# Side-chain edits in a nanobody modelled against an anti-sigma factor antagonist

The target is an anti-sigma factor antagonist from Mycobacteriales.

Target sequence: MTADESGLGPQHFDVIVEWRDQDVVLSVSGELDLVTAPDLSESVALVLEKSPSAVVIDLSDVGFLASAGMSLLASTHQQLGGTAGFAVVADGPATGRPLTLVGLDEVFGIYATVDEALVAIHAGRS

Starting nanobody, numbered sequentially along the chain: QVQLVESGGSLVQPGGSLRLSCAASGRTFILLEIGWFRQAPGKEREFVAAIEIANDATNYADSAKGRFTLSRDNTKNTVYLQMNSLKPDDTAVYYCAAGVIEIDEKKLYTKYYWGQGTQVTVSS

Backbone model:
């Protein structure tokens, strides 16, 4: 919808996938926007093929979170539909505050650290 | 379920100014971005300007830079487009558009909504 994808080439953007037993953590770095969200979406699709018990998307190293990234987080939560735990790790002004400001903290869990996210997901699974 | 209401379109002389407004309302939605497109007769609809709600990032089309300014009222889900130094080429119907996450019975839908448009005419 916006023109911001035409004004920037790719930033240094990366997704690192880490399995912790049946849980998966996707650690994202760089800027999460219309240009880069498809790369994260592809990584999510690949890990979901393995039927994880929990999916944590860690935005701790994300310097900018645009609406396209927020849409992807919401759609990932919807796609899981309760078949796995879902949480986002985000803290501070680049990620956590924007997510809370638009109200996504009422849709899925947002935590300061991966360990807190996994504890919360594990506690809700019983 | 989201409704966009535009206002402020008018007839003005070249060099004049207008301020358009767009208010988003409805139940159970998360507003992610809101902005303006325009369409002149016989032309394709084109992007003018938009703002992302969470980070206040603004984007302007080249034709708008330096002349048009977006602002918003956070408390009312309202965006304004201040248009200065208007030219006949700015004559168009201006449409408000919003990207939202709509929540319906605990399901999430990403949707784009359009207003009905407001006419801006710049002529001597």

All structures and outcomes here are computed predictions, not measurements.

## 1. p.Glu33Ala

The binder's Glu33, in CDR1, hydrogen-bonds to target Ser67. Relative to the parent sequence, the best design so far, p.Glu33Ala is predicted to strongly disfavor complex formation. No reliable binding pose emerges. Alanine cannot accept a side-chain hydrogen bond, so this polar link probably helps anchor the loop.

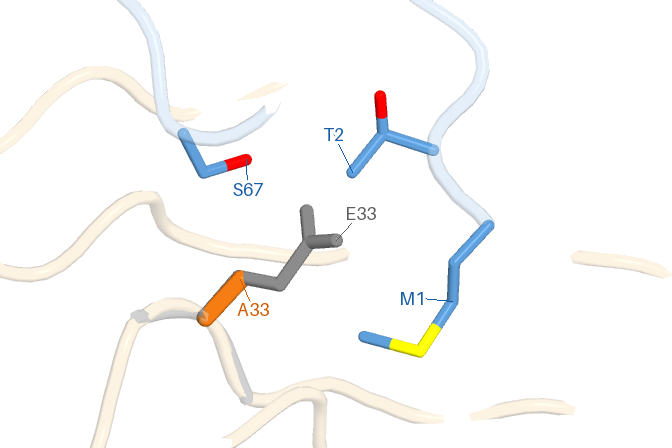
The p.Glu33Ala variant on the parent's pose near target Met1, Thr2 and Ser67, with the old side chain gray, the new one orange and target residues blue. These views use one predicted model apiece and draw its polar contacts as dashes; only those that persist from model to model count as bonds in the text.

## 2. p.Ala57Thr

Ala57 in CDR2 rests against target Phe64. Once p.Ala57Thr is made, the modelled interaction is essentially preserved. Threonine keeps no consistent target contact, while binder Ile101 gains packing against target Leu104. The Phe64 contact seems dispensable or compensated, and the parent stays.

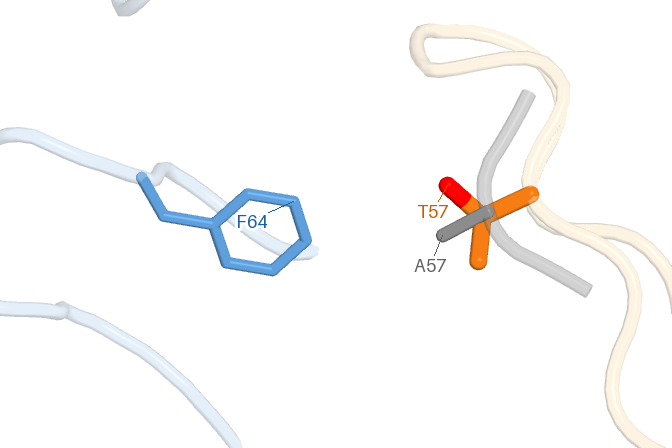
The p.Ala57Thr edit beside target Phe64.

## 3. p.Lys106Asn

Lys106 in CDR3 only grazes target Gln78. The p.Lys106Asn edit is likely a wash and is not kept. Asparagine grazes the same residue, suggesting that neither length nor positive charge matters much here.

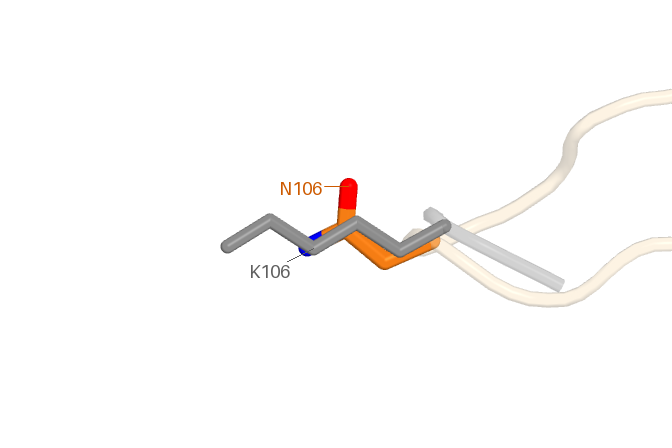
The p.Lys106Asn edit, with no target residue close enough to draw.

## 4. p.Glu52Tyr and p.Leu108Gln

Glu52 in CDR2 lies against target Ala66 and hydrogen-bonds to the Ser67 backbone. Leu108 in CDR3 contacts target Ala74 and Val107, and its backbone hydrogen-bonds to Gln78. The double mutant is expected to bind far less avidly than the parent.

The complex cannot be placed with confidence. A bulky ring replacing a carboxylate, or a polar amide facing a nonpolar patch, could each be responsible.

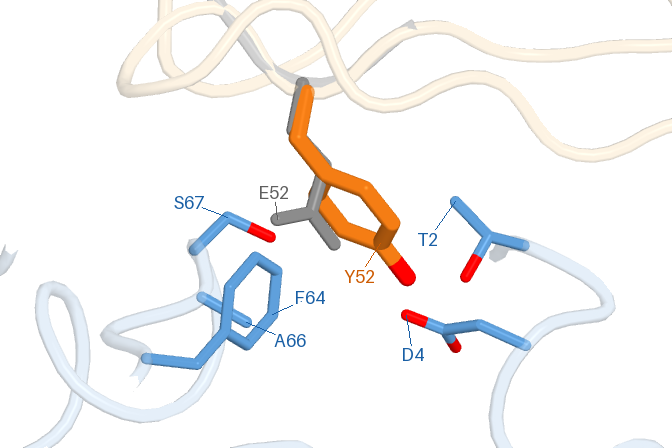
The p.Glu52Tyr edit on the parent's pose, near target Phe64, Ala66 and Ser67.

## 5. p.Lys111Tyr

Lys111 in CDR3 has no consistent contact with the target. The p.Lys111Tyr edit leaves a much weaker predicted binder, without a dependable pose. The contacts do not explain this, although an effect on loop shape is possible.

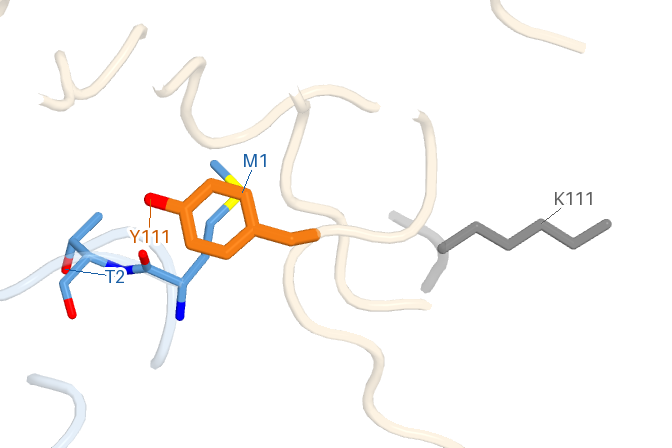
The p.Lys111Tyr variant on the parent's pose, near target Met1 and Thr2.

## 6. p.Leu32Ile and p.Leu108Ile

Leu32 in CDR1 sits against target Ser67 and Met70, and Leu108 against target Ala74 and Val107. Relative to the parent, this pair seems to disfavor modelled complex formation sharply.

No convincing arrangement is found. Isoleucine is as hydrophobic as leucine but branches closer to the backbone, so shape probably matters at one or both sites.

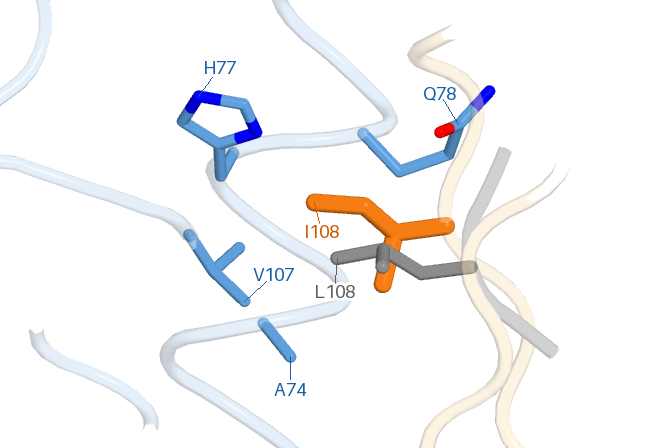
The p.Leu108Ile edit among target Ala74, His77, Gln78 and Val107.

## 7. p.Leu32Val and p.Tyr112Asp

Leu32 contacts target Ser67 and Met70, whereas Tyr112 in CDR3 has no stable target partner. Once both edits are made, the predicted interaction is severely undermined, and the pose is uncertain. Valine may fall short of Met70, or the loss of an aromatic ring may unsettle CDR3.

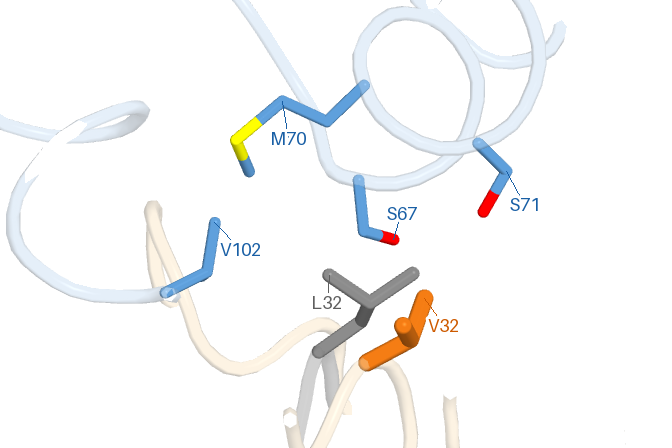
The p.Leu32Val edit near target Ser67, Met70, Ser71 and Val102.

## 8. p.Ile30Met and p.Leu108Arg

Ile30 in CDR1 nestles against target Val102 and Leu104, while Leu108 covers the target's Ala74 and Val107. Together, the edits are likely a major setback.

The model offers no trustworthy pose. Arginine brings charge to a nonpolar surface and methionine trades a compact side chain for a flexible one, but their effects cannot be separated.

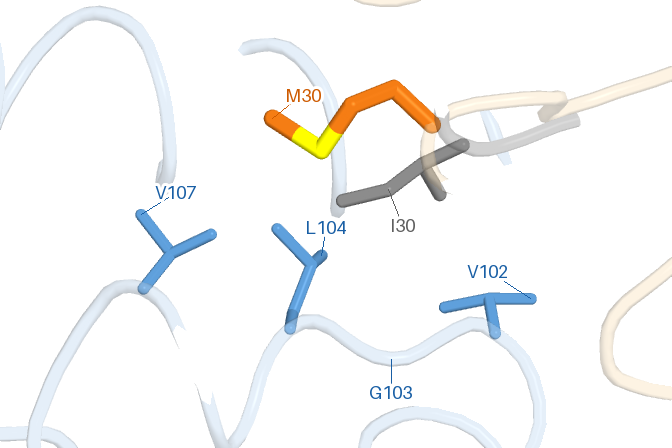
The p.Ile30Met edit on the parent's pose, near target Val102, Gly103, Leu104 and Val107.

## 9. p.Asn59Gln

Asn59 in CDR2 makes no lasting target contact. The p.Asn59Gln mutant is expected to bind about as the parent does and is not retained. The longer amide reaches target Met1, but chain ends are often mobile, which may make this contact worth little.

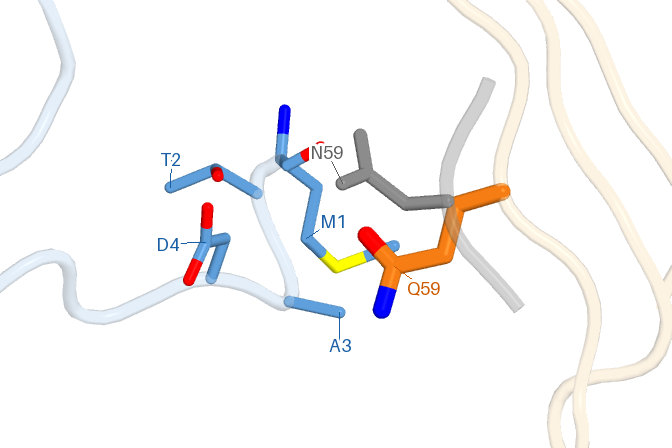
The p.Asn59Gln edit near target Met1, Thr2, Ala3 and Asp4.

## 10. p.Ile101Thr

Ile101 in CDR3 lightly brushes target Met70, Ala74 and Leu104. The p.Ile101Thr edit leaves a far weaker predicted binder, with no well-defined pose. Threonine retains the branching but is smaller and polar. Even loose contacts may matter when they shield a hydrophobic patch from water.

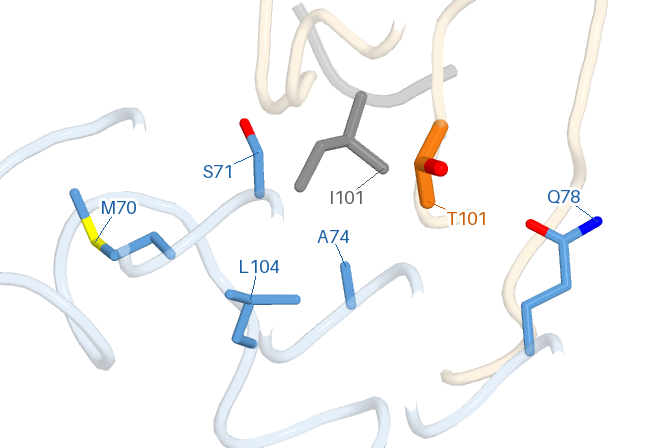
The p.Ile101Thr edit near target Met70, Ala74 and Leu104.

## 11. p.Leu32Ile and p.Ala97Gln

Leu32 leans on target Ser67 and Met70, and Ala97, at the base of CDR3, makes no regular target contact. Relative to the parent, the combination is predicted to strongly disfavor the complex.

Again the pose is unresolved. Sharing p.Leu32Ile with variant 6 casts suspicion on that edit, although the larger glutamine could also disturb the loop's base.

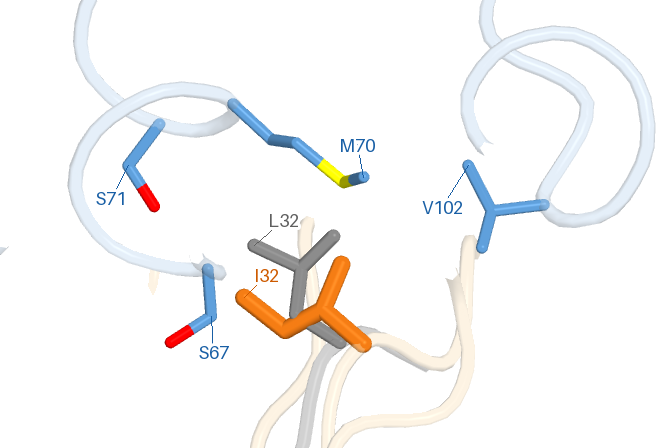
The p.Leu32Ile edit near target Ser67, Met70, Ser71 and Val102.

## 12. p.Thr110Leu

Thr110 in CDR3 just reaches target Ser71. Once p.Thr110Leu is made, the computed interaction is much the same, so the parent stands. Leucine packs more fully against Ser71, but covering a small polar residue probably offers little hydrophobic reward.

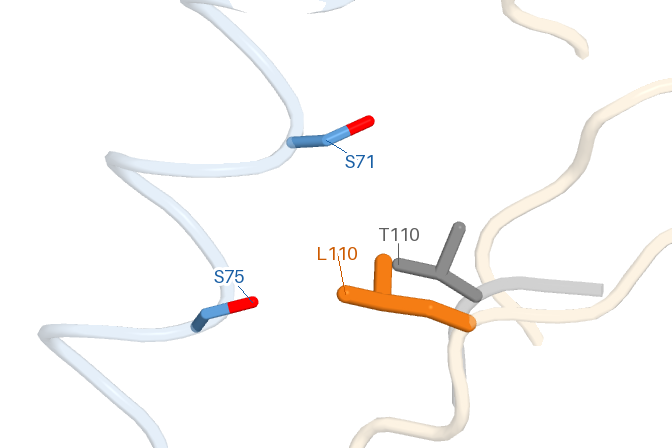
The p.Thr110Leu edit beside target Ser71 and Ser75.

## 13. p.Leu32Lys and p.Asn59Thr

Leu32 meets target Ser67 and Met70, while Asn59 has no persistent partner on the target. The pair is likely a setback, and it yields no reliable pose. Since position 59 tolerates glutamine, a charge beside Met70 is the more plausible cause, though neither edit is tested alone.

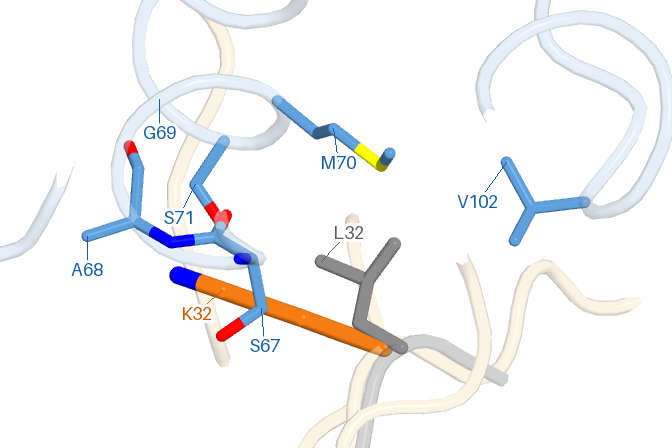
The p.Leu32Lys edit on the parent's pose, near target Ser67, Met70, Ser71 and Val102.

## 14. p.Ala54Lys

Ala54 in CDR2 fits against target Met70 and Pro98. The p.Ala54Lys mutant is predicted to bind much less avidly than the parent. No credible pose is obtained, probably because this snug nonpolar site cannot accommodate a long, charged side chain.

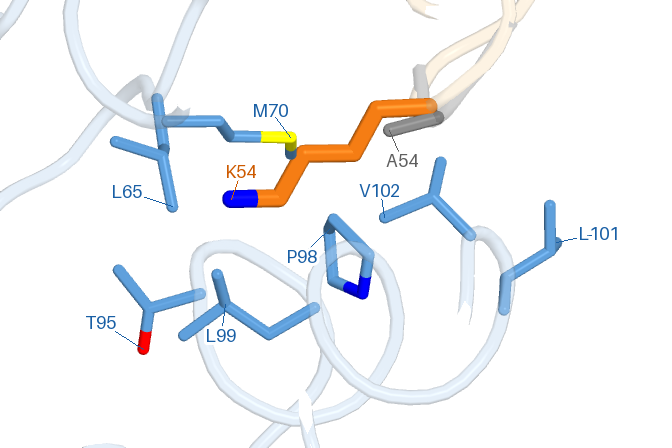
The p.Ala54Lys variant on the parent's pose, near target Met70, Pro98, Leu101 and Val102.

## 15. p.Leu108Val

Leu108 packs against target Ala74 and Val107, with a backbone hydrogen bond to Gln78. The p.Leu108Val edit leaves a stronger predicted binder, and this variant becomes the parent sequence.

Valine keeps the Gln78 bond and the Val107 contact but no longer packs on Ala74. Binder Leu32 and Thr110 now press on target Ser71, and binder Ile101 on target Leu104, while binder Asn55 loses its hydrogen bond to the target's Leu65 backbone. A shorter nonpolar side chain may let neighboring residues settle closer.

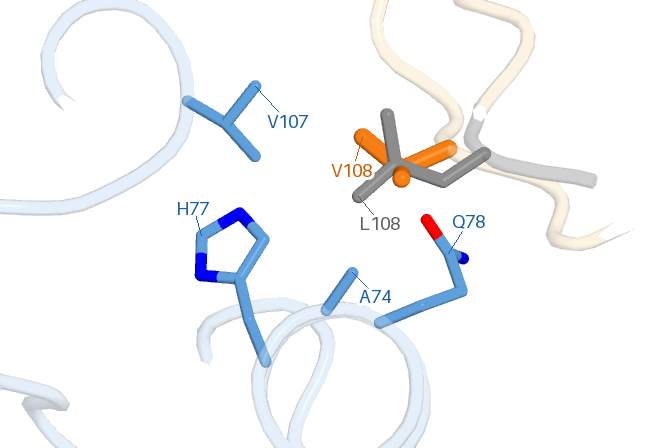
The p.Leu108Val edit among target Ala74, His77, Gln78 and Val107.

## 16. p.Ala54Gly and p.Thr110Pro

Ala54 contacts target Met70 and Pro98, and Thr110 now rests on target Ser71. Relative to the new parent, the pair seems to favor modelled complex formation, and both edits are carried forward alongside Val108.

Gly54 only skims target Met70, Pro98, Leu101 and Val102, and Pro110 skims Ser71 and Ser75. The gains appear elsewhere: binder Ile53 packs against target Val102, Val108 meets target Ala74, and Asn55 recovers its bond to the target's Leu65 backbone. Glycine may give CDR2 room and proline may stiffen CDR3, but neither can be credited alone.

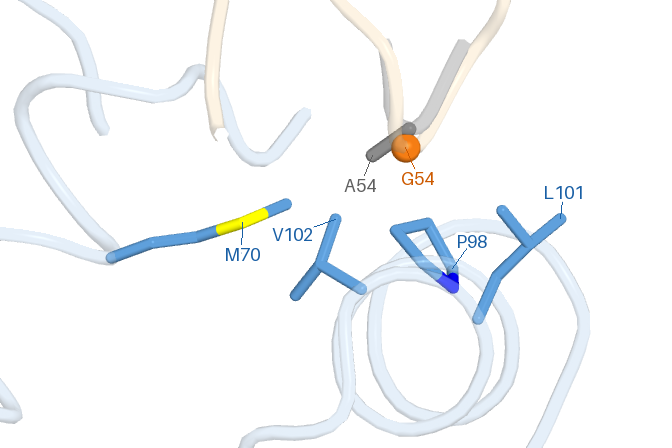
The p.Ala54Gly edit near target Met70, Pro98, Leu101 and Val102.

## 17. p.Ile53Arg

Ile53 in CDR2 lies against target Val102. Once p.Ile53Arg is made, the predicted interaction is undermined, and the parent is retained.

Arginine hydrogen-bonds to target Ser67 and stretches across Met70, Pro98 and Val102, but the binder adopts a different pose. The added contacts may not repay that shift or the cost of placing a charge among nonpolar residues.

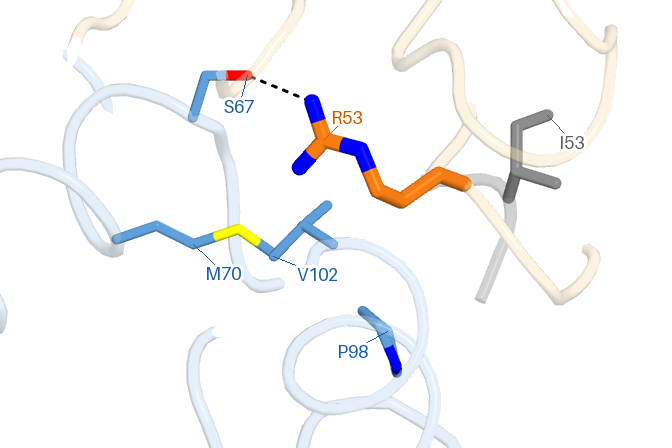
The p.Ile53Arg edit, with the parent laid onto the new pose, near target Ser67, Met70, Pro98 and Val102.

## 18. p.Leu32His and p.Ile101Phe

In the parent, Leu32 contacts target Met70, Ser71 and Val102, and Ile101 contacts target Ala74 and Leu104. These edits are likely a large setback.

The His32 backbone hydrogen-bonds to target Ser67, Phe101 spreads over target Met70, Ser71, Ala74 and Leu104, and binder Tyr109 reaches target Gln78. However, binder Ile30 loses its packing on Leu104, Val108 its packing on Gln78, and Glu33 its bond to Ser67. One or both rings may displace established contacts.

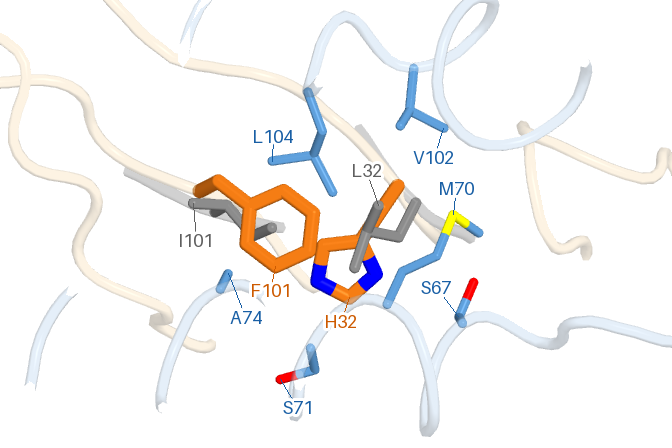
The p.Ile101Phe and p.Leu32His edits near target Ser67, Met70, Ser71, Ala74, Val102 and Leu104.

## What the predictions favor

The best design is variant 16, carrying p.Ala54Gly, p.Leu108Val and p.Thr110Pro. It is predicted to be far better than the starting nanobody, with a moderately confident interface.

Final sequence: QVQLVESGGSLVQPGGSLRLSCAASGRTFILLEIGWFRQAPGKEREFVAAIEIGNDATNYADSAKGRFTLSRDNTKNTVYLQMNSLKPDDTAVYYCAAGVIEIDEKKVYPKYYWGQGTQVTVSS

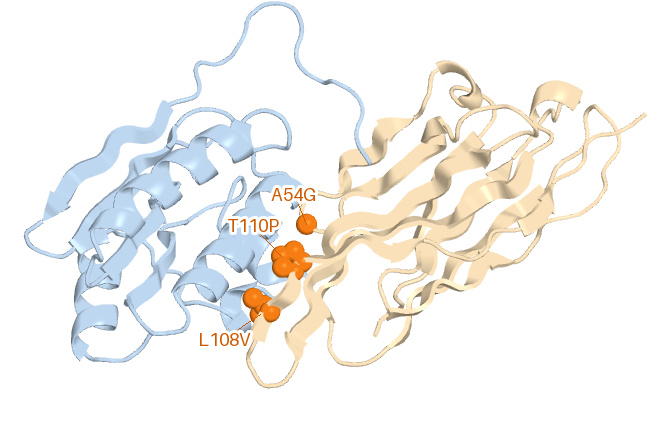
The final complex, with the target pale blue, the binder pale orange and side chains that differ from the start as orange spheres.

The predictions favor aliphatic side chains over the target's Met70, Ala74, Val102, Leu104 and Val107, supplied by binder Ile30, Leu32, Ile53, Ile101 and Val108. Valine is preferred to leucine at 108. Every replacement of Leu32 fares worse, though always with a second edit.

Polar links complete the modelled interface: binder Glu33 to target Ser67, Asn55 to the target's Leu65 backbone, and the Val108 backbone to target Gln78. Binder Glu52 and Asn55 also cover target Ala66 and Phe64. Position 54 appears to need a very small residue, with glycine favored in combination with Pro110, while binder positions 57, 59 and 106 tolerate the edits tried singly there.

The predictions argue against removing the Glu33 carboxylate, placing charged or polar groups on the hydrophobic patch, replacing Lys111 with tyrosine, or adding bulk for new contacts at the expense of existing ones.